# Antibody variants against a Copia-like domain protein from Macleaya cordata

An aspartate on a short loop, flanked by leucines and a phenylalanine, is the most distinctive residue of this site. Nearby lie a lysine-bearing helix and the target's N-terminal loop. The target is the retrotransposon Copia-like N-terminal domain-containing protein from Macleaya cordata, and the binder is an antibody Fv.

Target sequence: MDFQNCAVRVDPLTGSNHSTWKRQITLQLGLLDFDFVLTEARPVVPTAESTDVEKATFKKWEKINKLCMMVIRGSIHETISGGIPETTTAKELFELINKQFMGTVHSRQYNLLPH

Starting design: VH: EVQLVESGGGLVQPGGSLRLSCAASGFNLILFTMNWVRQAPGKGLEWVGEIRSYVDDYTTHYAESVKGRFTISRDDSKNSLYLQMNSLKTEDTAVYYCARTLKRGGGSPMAGLLGFPWGQGTTVTVSS VL: DIVMTQTPLSLSVTPGQPASISCKSSQSLVDKFGITDLNWVLQKPGQSPQRLIYEASNRDSGVPDRFSGSGSGTDFTLKISRVEAEDVGVYYCMQTLSLLTFGQGTKLEIK

Structure prediction before any mutation:
């Protein structure tokens, strides 16, 4: 899924540009008003006893989380996108990418791993 | 690179129907509220209606002048917006434009940075 | 619906002279983020509209600095410090706070 050009230019994530990519993708997600799913916890899953407001809030969160993950994944260079595990939340995805690509040691290890 | 291309205009008799299309490129429609705006010959710009995004359950709103006669729909998988116009009147004669907006709770803190692209429009003429 | 009222509806200006266009909204255009959702749009003869000013006072890329927007709340002004021949067209204020509505337009002509 390609979400390029939706708001702000985001250089595709590679093994060498994580700091630039992080700044650019964060700006794009903030402009879309998606960035709250990166910092806030997943809402409690509604039950039949939940209020209409609680059900609507969760449903909206699910849609935004899905689109946020698509925007993040669409910003990853195709040569490395296969090495990024599946997640259920955009928060997990963002944290995983940041751990994998932050620091010079992890960046060198990533470039040397068979994937 | 962001482009909106309207099509489907033509000559139609009063009471007739016509379906307009808007093809979007350079951005993903799924993220945006989409609007139809028209301009009658020699007149100003007039908002026709909106369809909100996937996040807002594709809810629609219409100008009073077209309510009940016009229907806005979208197909995000085709990056396309549509306007079904029924029971057309001579006062519906106009150039029709599509436009994107980003709406979330009455605004977005940086929405102005998105630009506001306009296409060339498509002309609808309702005449006996 | 938010009503946008523009004055004057027509303006004839000698080249090099200033021009001023007023726009009033039926309610405040300040959103919950403190941003004013007021835009100015120019439609040159035979062309599609193009945005000049966003957030009441910010010029779009490529817009000459002789164009300036001001105002907040419900009262807004577009000024052209020195009108040039290429400035001819119809100017609209446009709000994006709730739905998408336009002023009536101000036709700018060269005298």
């Amino acid at each position: 899924m390609d979400f390029q050009n939706c708001a702000v230019r985001v250089d595709p994530l590679t093994g060498s540009n994580h700091s630039t990519w992080k700044r650019q993708i964060t700006l794009q997600l903030g402009l879309l008003d998606f960035d709250f799913v990166l910092t806030e916890a997943r809402p409690v899953v509604p039950t039949a006893e939940s209020t209409d407001v609680e059900k609507a809030t969760f449903k909206k969160w699910e849609k935004i989380n899905k689109l946020c993950m698509m925007v993040i994944r669409g910003s990853i260079h195709e040569t490395i996108s296969g090495g990024i595990p599946e997640t259920t939340t955009a928060k997990e995805l963002f944290e995983l990418i940041n751990k994998q690509f932050m620091g010079t040691v992890h960046s060198r290890q990533y470039n040397l791993l068979p994937h | 690179e962001v482009q909106l291309v309207e099509s489907g205009g033509g000559l139609v008799q009063p009471g007739g129907s016509l379906r307009l299309s808007c093809a979007a490129s350079g951005f993903n429609l799924i993220l945006f509220t989409m609007n139809w705006v028209r301009q009658a010959p020699g007149k100003g710009l007039e908002w026709v209606g909106e369809i909100r995004s996937y996040v807002d359950d594709y809810t629609t709103h219409y100008a009073e002048s077209v309510k009940g006669r016009f229907t806005i729909s979208r197909d995000d998988s085709k990056n396309s917006l549509y306007l079904q116009m029924n029971s057309l009147k001579t006062e519906d004669t106009a150039v029709y434009y599509c436009a994107r907006t980003l709406k979330r709770g009455g605004g977005s803190p940086m929405a102005g940075l998105l630009g506001f692209p306009w296409g060339q429009g498509t002309t609808v003429t309702v005449s006996s | 619906d938010i009503v946008m009222t523009q004055t004057p509806l027509s303006l004839s200006v000698t080249p090099g002279q200033p021009a001023s266009i007023s726009c009033k909204s039926s309610q405040s255009l300040v959103d919950k983020f403190g941003i004013t959702d007021l835009n100015w749009v120019l439609q040159k003869p035979g062309q599609s509209p193009q945005r000049l000013i966003y957030e009441a006072s910010n010029r779009d890329s490529g817009v000459p600095d002789r164009f300036s927007g001001s105002g907040s709340g419900t009262d807004f002004t577009l000024k052209i410090s020195r009108v040039e021949a290429e400035d001819v067209g119809v100017y609209y204020c446009m709000q994006t706070l709730s739905l998408l509505t336009f002023g009536q337009g101000t036709k700018l002509e060269i005298k």

All structures and changes in binding described here are computed, and none has been checked by measurement. Residues are numbered sequentially along each chain, not by an antibody scheme. The starting design is the first running best.

## Variant 1

Three heavy-chain edits come together: Y to R at position 54, D to W at position 57 and L to W at position 114. In CDR-H2, Y54 lies against target K63 and L67, with a backbone hydrogen bond to K63, and D57 forms a salt bridge with that lysine. In CDR-H3, L114 contacts target A7 and L31.

The combination is predicted to weaken binding greatly and is dropped. No reliable pose emerges. Removing an acid and adding a positive charge beside target K63 is a plausible cause, though the edits cannot be separated.

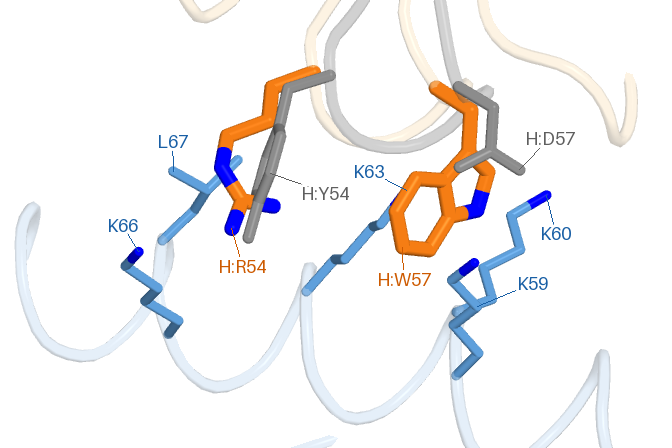
Heavy-chain Y to R at position 54 and D to W at position 57 are overlaid on the earlier pose near target K60, K63 and L67, with old side chains gray, new ones orange and target residues blue. Throughout, dashed lines are the polar contacts of just the one model drawn; a bond that most other predictions lack is treated as absent in the text.

## Variant 2

The heavy-chain edits are Y to L at position 54, L to M at position 102 and L to I at position 114. Y54 meets target K63 and L67, L102 grazes target L31, and L114 rests on target A7 and L31.

The calculation strongly disfavors this set, so the starting design stays. The variant cannot be placed with confidence. Like variant 1, it replaces heavy-chain Y54 and L114, which hints that at least one of them matters.

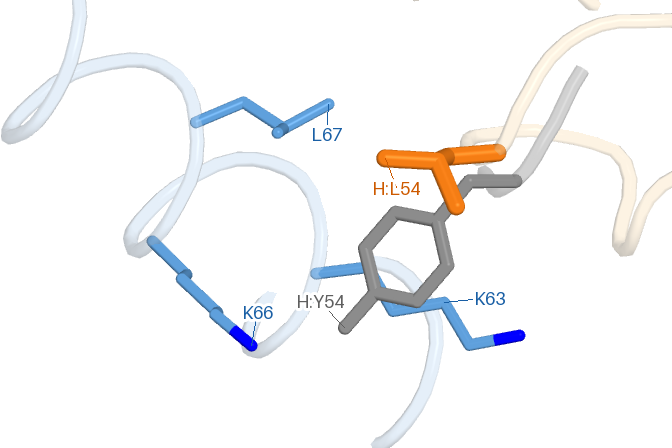
Heavy-chain Y to L at position 54 is overlaid on the earlier pose beside target K63, K66 and L67.

## Variant 3

The only edit is heavy-chain F to H at position 27, in CDR-H1. The phenylalanine makes just glancing contact with target N5 and C6.

This edit is predicted to be very harmful and is not kept. There is no dependable pose, and such faint contacts do not explain the loss. The phenylalanine may support the shape of its loop in a way that the more polar histidine cannot.

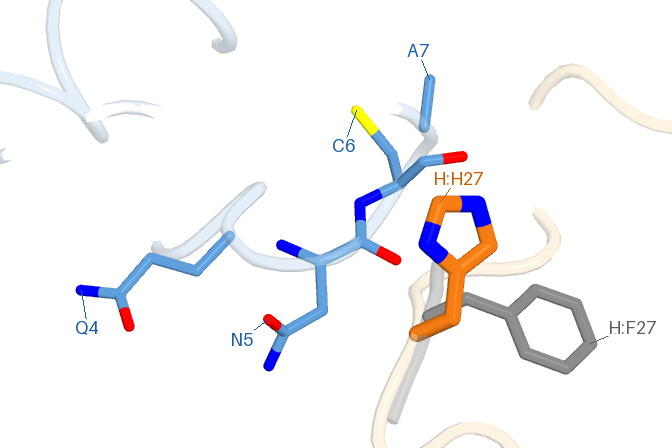
Heavy-chain F to H at position 27 is overlaid on the earlier pose near target N5 and C6.

## Variant 4

This variant pairs heavy-chain L to F at position 31 with G to P at position 107. The CDR-H1 leucine sits among target F3, C6, L32 and F34, while the CDR-H3 glycine has no lasting target contact.

The pair is predicted to strengthen binding greatly, and the variant becomes the running best. Heavy-chain F31 keeps the leucine's partners and also reaches target L67 and V71, while P107 only brushes target D33. Elsewhere, heavy-chain F32 meets target L32, and the heavy-chain S108 backbone hydrogen-bonds to target D33. Some contacts go, including the hydrogen bond from heavy-chain Y54 to target K63. The larger ring probably fills the hydrophobic pocket better, but proline may also help by stiffening CDR-H3, so neither edit can take sole credit.

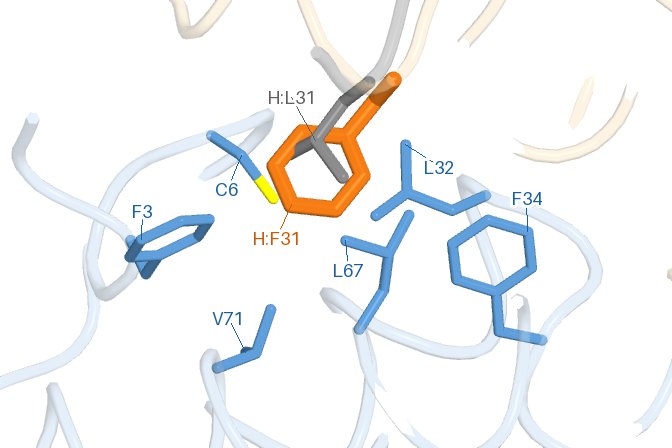
Heavy-chain L to F at position 31 is shown among target F3, C6, L32, F34, L67 and V71.

## Variant 5

The edit is heavy-chain G to F at position 105, in CDR-H3, where the glycine only skims target D33.

The calculation favors this edit, and it joins the running best. The new ring lies against target F34, F36, K60 and I64, and the backbones of heavy-chain F105 and G106 hydrogen-bond to target D33. Heavy-chain N28 also gains a backbone hydrogen bond with target C6. The benefit likely comes from covering nonpolar surface while securing the loop around the aspartate.

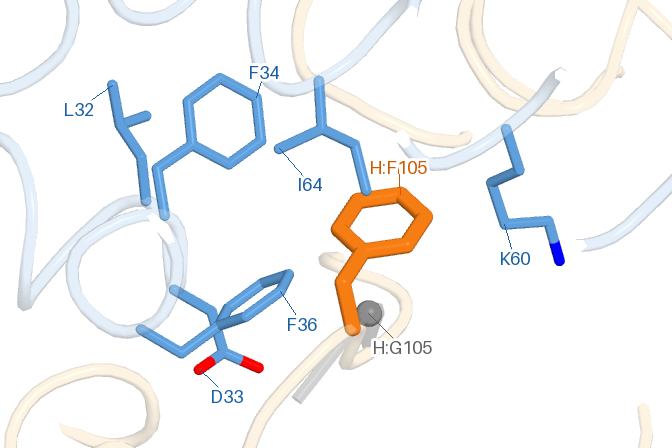
Heavy-chain G to F at position 105 is shown with target D33, F34, F36, K60 and I64.

## Variant 6

Heavy-chain M to Y at position 110 replaces a CDR-H3 residue that rests on target G30 and L31.

The edit is predicted to be harmless but brings no clear gain, so the running best keeps methionine. Tyrosine holds the same contacts and extends to target L27. That extra reach seems to be worth little.

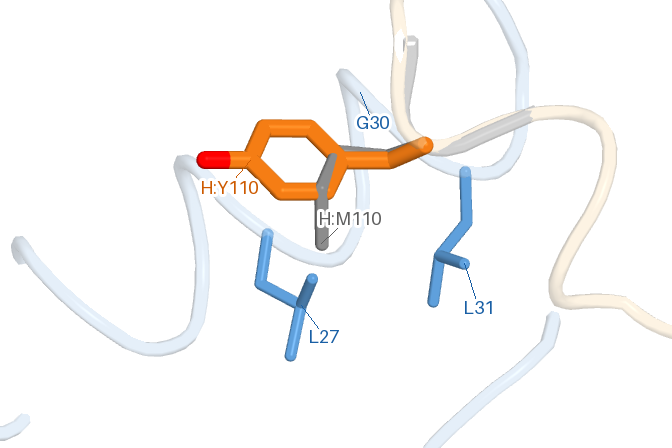
Heavy-chain M to Y at position 110 is shown beside target L27, G30 and L31.

## Variant 7

Heavy-chain V to A at position 55 alters a CDR-H2 side chain that sits against target K60 and I64.

The change is predicted to impair binding, and valine stays. Alanine only grazes target K60, K63 and I64, and is probably too short to fit snugly against this helix.

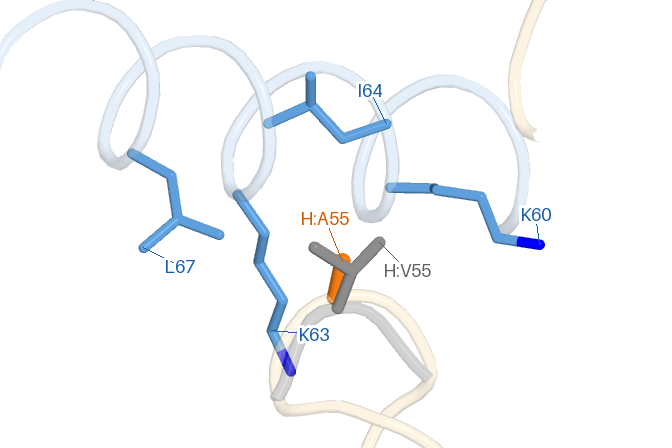
Heavy-chain V to A at position 55 is shown facing target K60, K63 and I64.

## Variant 8

The heavy-chain edits are D to Y at position 56 and L to Y at position 102. In the running best, D56 forms a salt bridge with target K60, and L102 contacts target L32.

Together they are predicted to weaken binding sharply, and neither is kept. Heavy-chain Y56 touches target K60 without pairing with its charge, while Y102 keeps contact with target L32 and adds a hydrogen bond to its backbone. The pose shifts: heavy-chain N28 loses its hydrogen bonds to target D2 and C6, and heavy-chain I30 leaves target M1. These losses and the missing salt bridge likely outweigh the new bond.

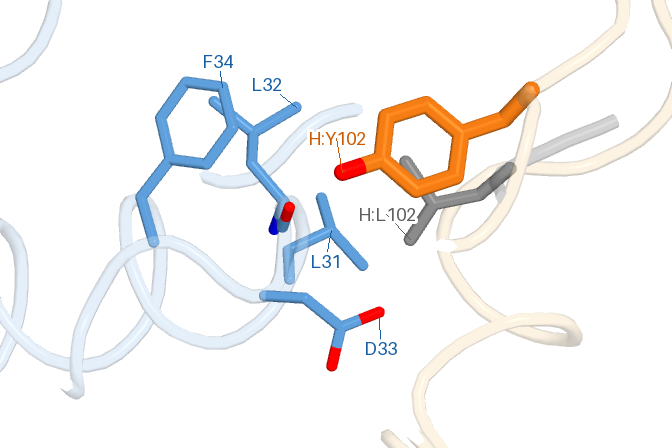
Heavy-chain L to Y at position 102 is shown near target L31, L32, D33 and F34.

## Variant 9

This variant combines heavy-chain F to W at position 31, S to Y at position 108 and M to N at position 110. F31 occupies the pocket around target F3 and F34. S108 hydrogen-bonds to the target G30 backbone and, through its own backbone, to target D33. M110 lies on target G30 and L31.

The calculation strongly disfavors the combination, which is discarded. No trustworthy pose results. Tryptophan may overfill the pocket, tyrosine may crowd the serine's niche, and asparagine may be too polar for its neighbors, but their shares are unknown.

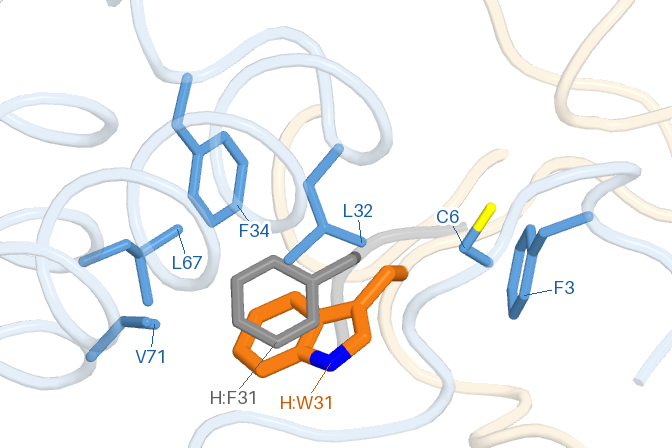
Heavy-chain F to W at position 31 is shown with target F3, C6, L32, F34, L67 and V71.

## Variant 10

Heavy-chain D to L at position 56 changes the salt-bridge partner of target K60, this time on its own.

The edit is predicted to be harmful, so aspartate remains. Leucine still touches the lysine but cannot offset its charge. Heavy-chain N28 also loses its backbone bond with target C6, and heavy-chain I30 its contact with target M1. With variant 8, this suggests that position 56 contributes mainly through its charge.

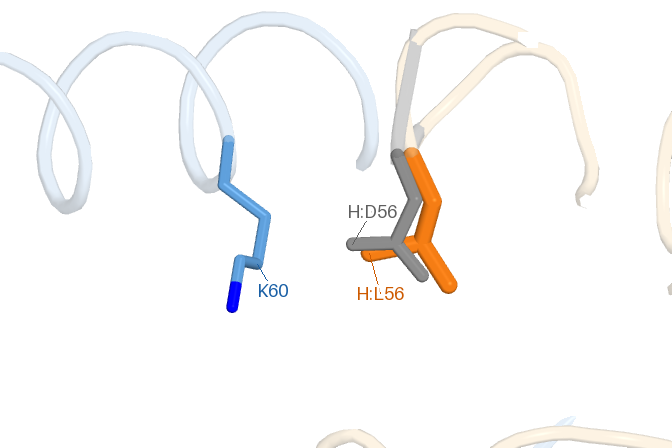
Heavy-chain D to L at position 56 is shown beside target K60.

## Variant 11

The heavy-chain edits are F to L at position 31, R to E at position 104 and S to T at position 108. F31 sits in the hydrophobic pocket, R104 forms a salt bridge with target D33, and S108 hydrogen-bonds to target G30 and D33.

This set is predicted to impair binding severely, leaving the running best unchanged. Its pose is too uncertain to read. Glutamate would be expected to repel target D33, and leucine probably gives up the reach to target L67 and V71, but no edit is isolated here.

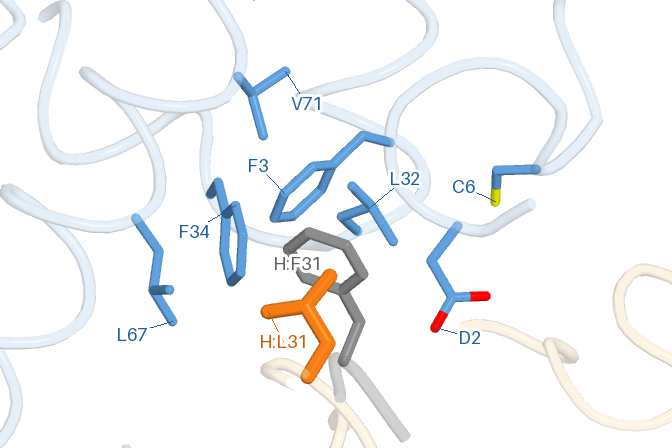
Heavy-chain F to L at position 31 is shown among target F3, C6, L32, F34, L67 and V71.

## Variant 12

Heavy-chain F to V at position 105 and M to F at position 110 come with light-chain S to E at position 98. F105 covers target F34, F36, K60 and I64, and M110 touches target G30 and L31. The light-chain serine, in CDR-L3, has no persistent target contact.

The set is predicted to improve binding, and all three edits enter the running best. Heavy-chain V105 keeps the backbone hydrogen bond to target D33 and lies against target D33, F34 and I64. Heavy-chain F110 contacts target L31, while light-chain E98 has no stable partner on the target. The contacts do not readily explain the gain, but they suggest that position 105 needs no aromatic ring.

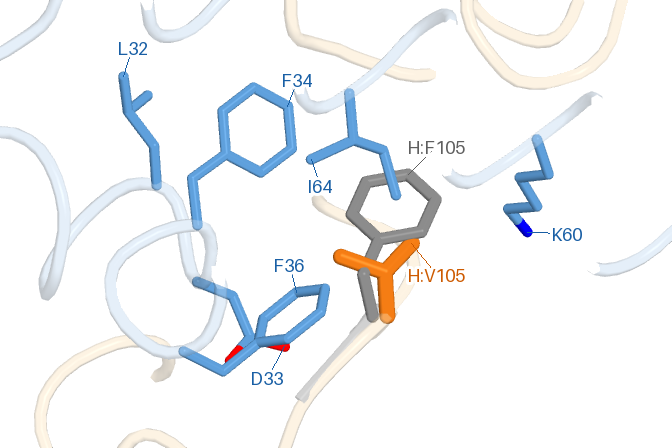
Heavy-chain F to V at position 105 is shown with target D33, F34, F36, K60 and I64.

## Variant 13

Heavy-chain L to I at position 113 changes a CDR-H3 residue that leans on target L31.

Predicted binding is essentially unchanged, and leucine is retained. Isoleucine makes the same contact, so the branching of this nonpolar side chain appears to matter little.

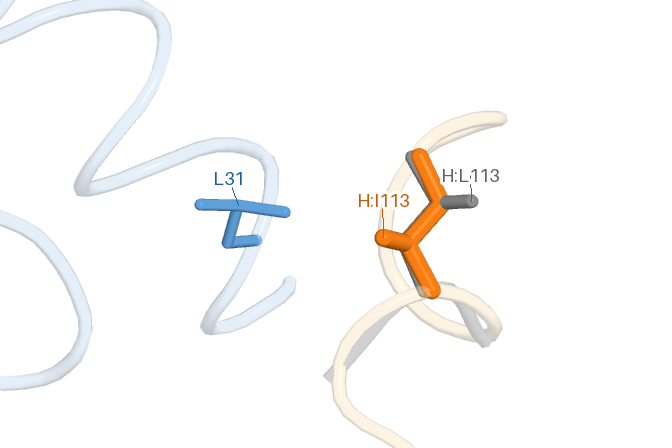
Heavy-chain L to I at position 113 is shown next to target L31.

## Variant 14

The edit is heavy-chain S to N at position 108. The serine nestles against target G30 and D33 and hydrogen-bonds to both.

The calculation disfavors asparagine, so serine stays. The new residue still touches target D33 but makes neither hydrogen bond, and the salt bridge from heavy-chain R104 to target D33 disappears. Although also polar, asparagine is probably too long for this network.

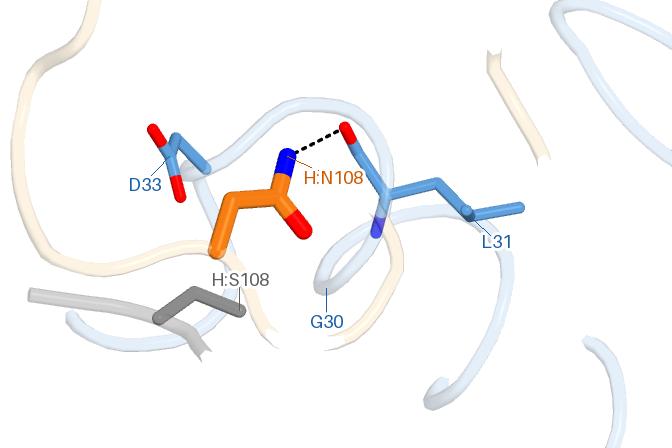
Heavy-chain S to N at position 108 is shown near target G30, L31 and D33, with the old binder overlaid on the new pose.

## Variant 15

The heavy-chain edits are Y to F at position 54, L to Y at position 102 and S to A at position 108. Y54 rests on target K63 and L67, L102 touches target L32, and S108 bonds to target G30 and D33.

The combination is predicted to be very harmful and is not adopted. Heavy-chain F54 adds contact with target K66, and Y102 hydrogen-bonds to the target L32 backbone. Alanine, however, lacks the hydroxyl that bonds to target G30, and target D33 loses its salt bridge with heavy-chain R104 and its bond to the heavy-chain V105 backbone. Disruption around D33 is a likely cause, though it cannot be assigned to one edit.

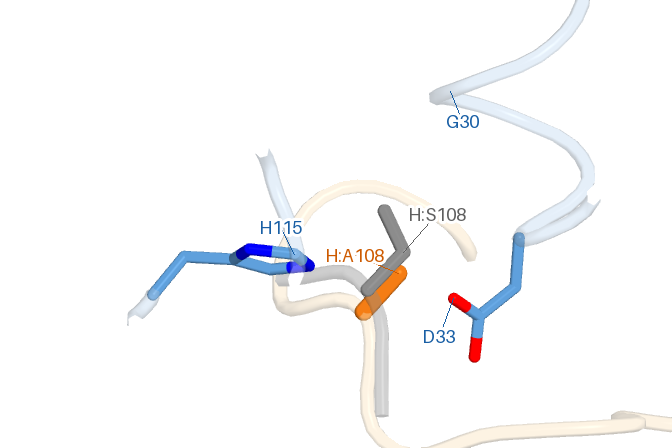
Heavy-chain S to A at position 108 is shown near target G30 and D33, with the old binder overlaid on the new pose.

## The overall best design

Variant 12 is the best of the series and is predicted to bind far more strongly than the starting design, with a confidently modelled interface. It carries heavy-chain F31, V105, P107 and F110, together with light-chain E98.

Final design: VH: EVQLVESGGGLVQPGGSLRLSCAASGFNLIFFTMNWVRQAPGKGLEWVGEIRSYVDDYTTHYAESVKGRFTISRDDSKNSLYLQMNSLKTEDTAVYYCARTLKRVGPSPFAGLLGFPWGQGTTVTVSS VL: DIVMTQTPLSLSVTPGQPASISCKSSQSLVDKFGITDLNWVLQKPGQSPQRLIYEASNRDSGVPDRFSGSGSGTDFTLKISRVEAEDVGVYYCMQTLELLTFGQGTKLEIK

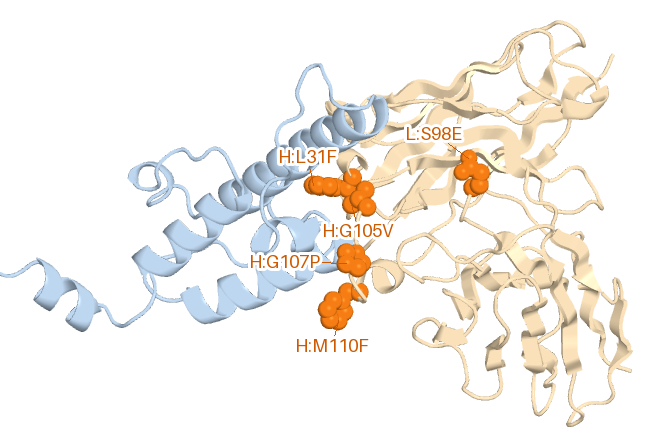
The whole final complex is shown with the target pale blue, the binder pale orange and the side chains that differ from the start as orange spheres.

## What this target wants from a binder

The predictions favor an interface carried by the heavy-chain loops. Phenylalanine at heavy-chain position 31 suits the pocket formed by target F3, C6, L32, F34, L67 and V71, although its gain is seen only together with P107. Heavy-chain position 105 suits a hydrophobic side chain, phenylalanine or valine, over target F34 and I64.

Around target D33, the favored arrangement is a salt bridge from heavy-chain R104, hydrogen bonds from the CDR-H3 backbone, and a small serine at heavy-chain position 108 bonding to target G30. Along the helix, the favored designs pair heavy-chain D56 and D57 with target K60 and K63, while heavy-chain Y54 and V55 cover target L67 and I64. The surface at target L31 appears more tolerant, accepting methionine, tyrosine or phenylalanine at heavy-chain position 110 and leucine or isoleucine at 113.

In the heavy chain, the predictions argue against removing the charge at 56, shrinking V55, replacing S108 or putting histidine at 27. Tryptophan at 31, tyrosine at 102, glutamate at 104 and replacements at 54, 57 or 114 appear only in strongly disfavored combinations, so they call for caution, though their individual effects are unknown.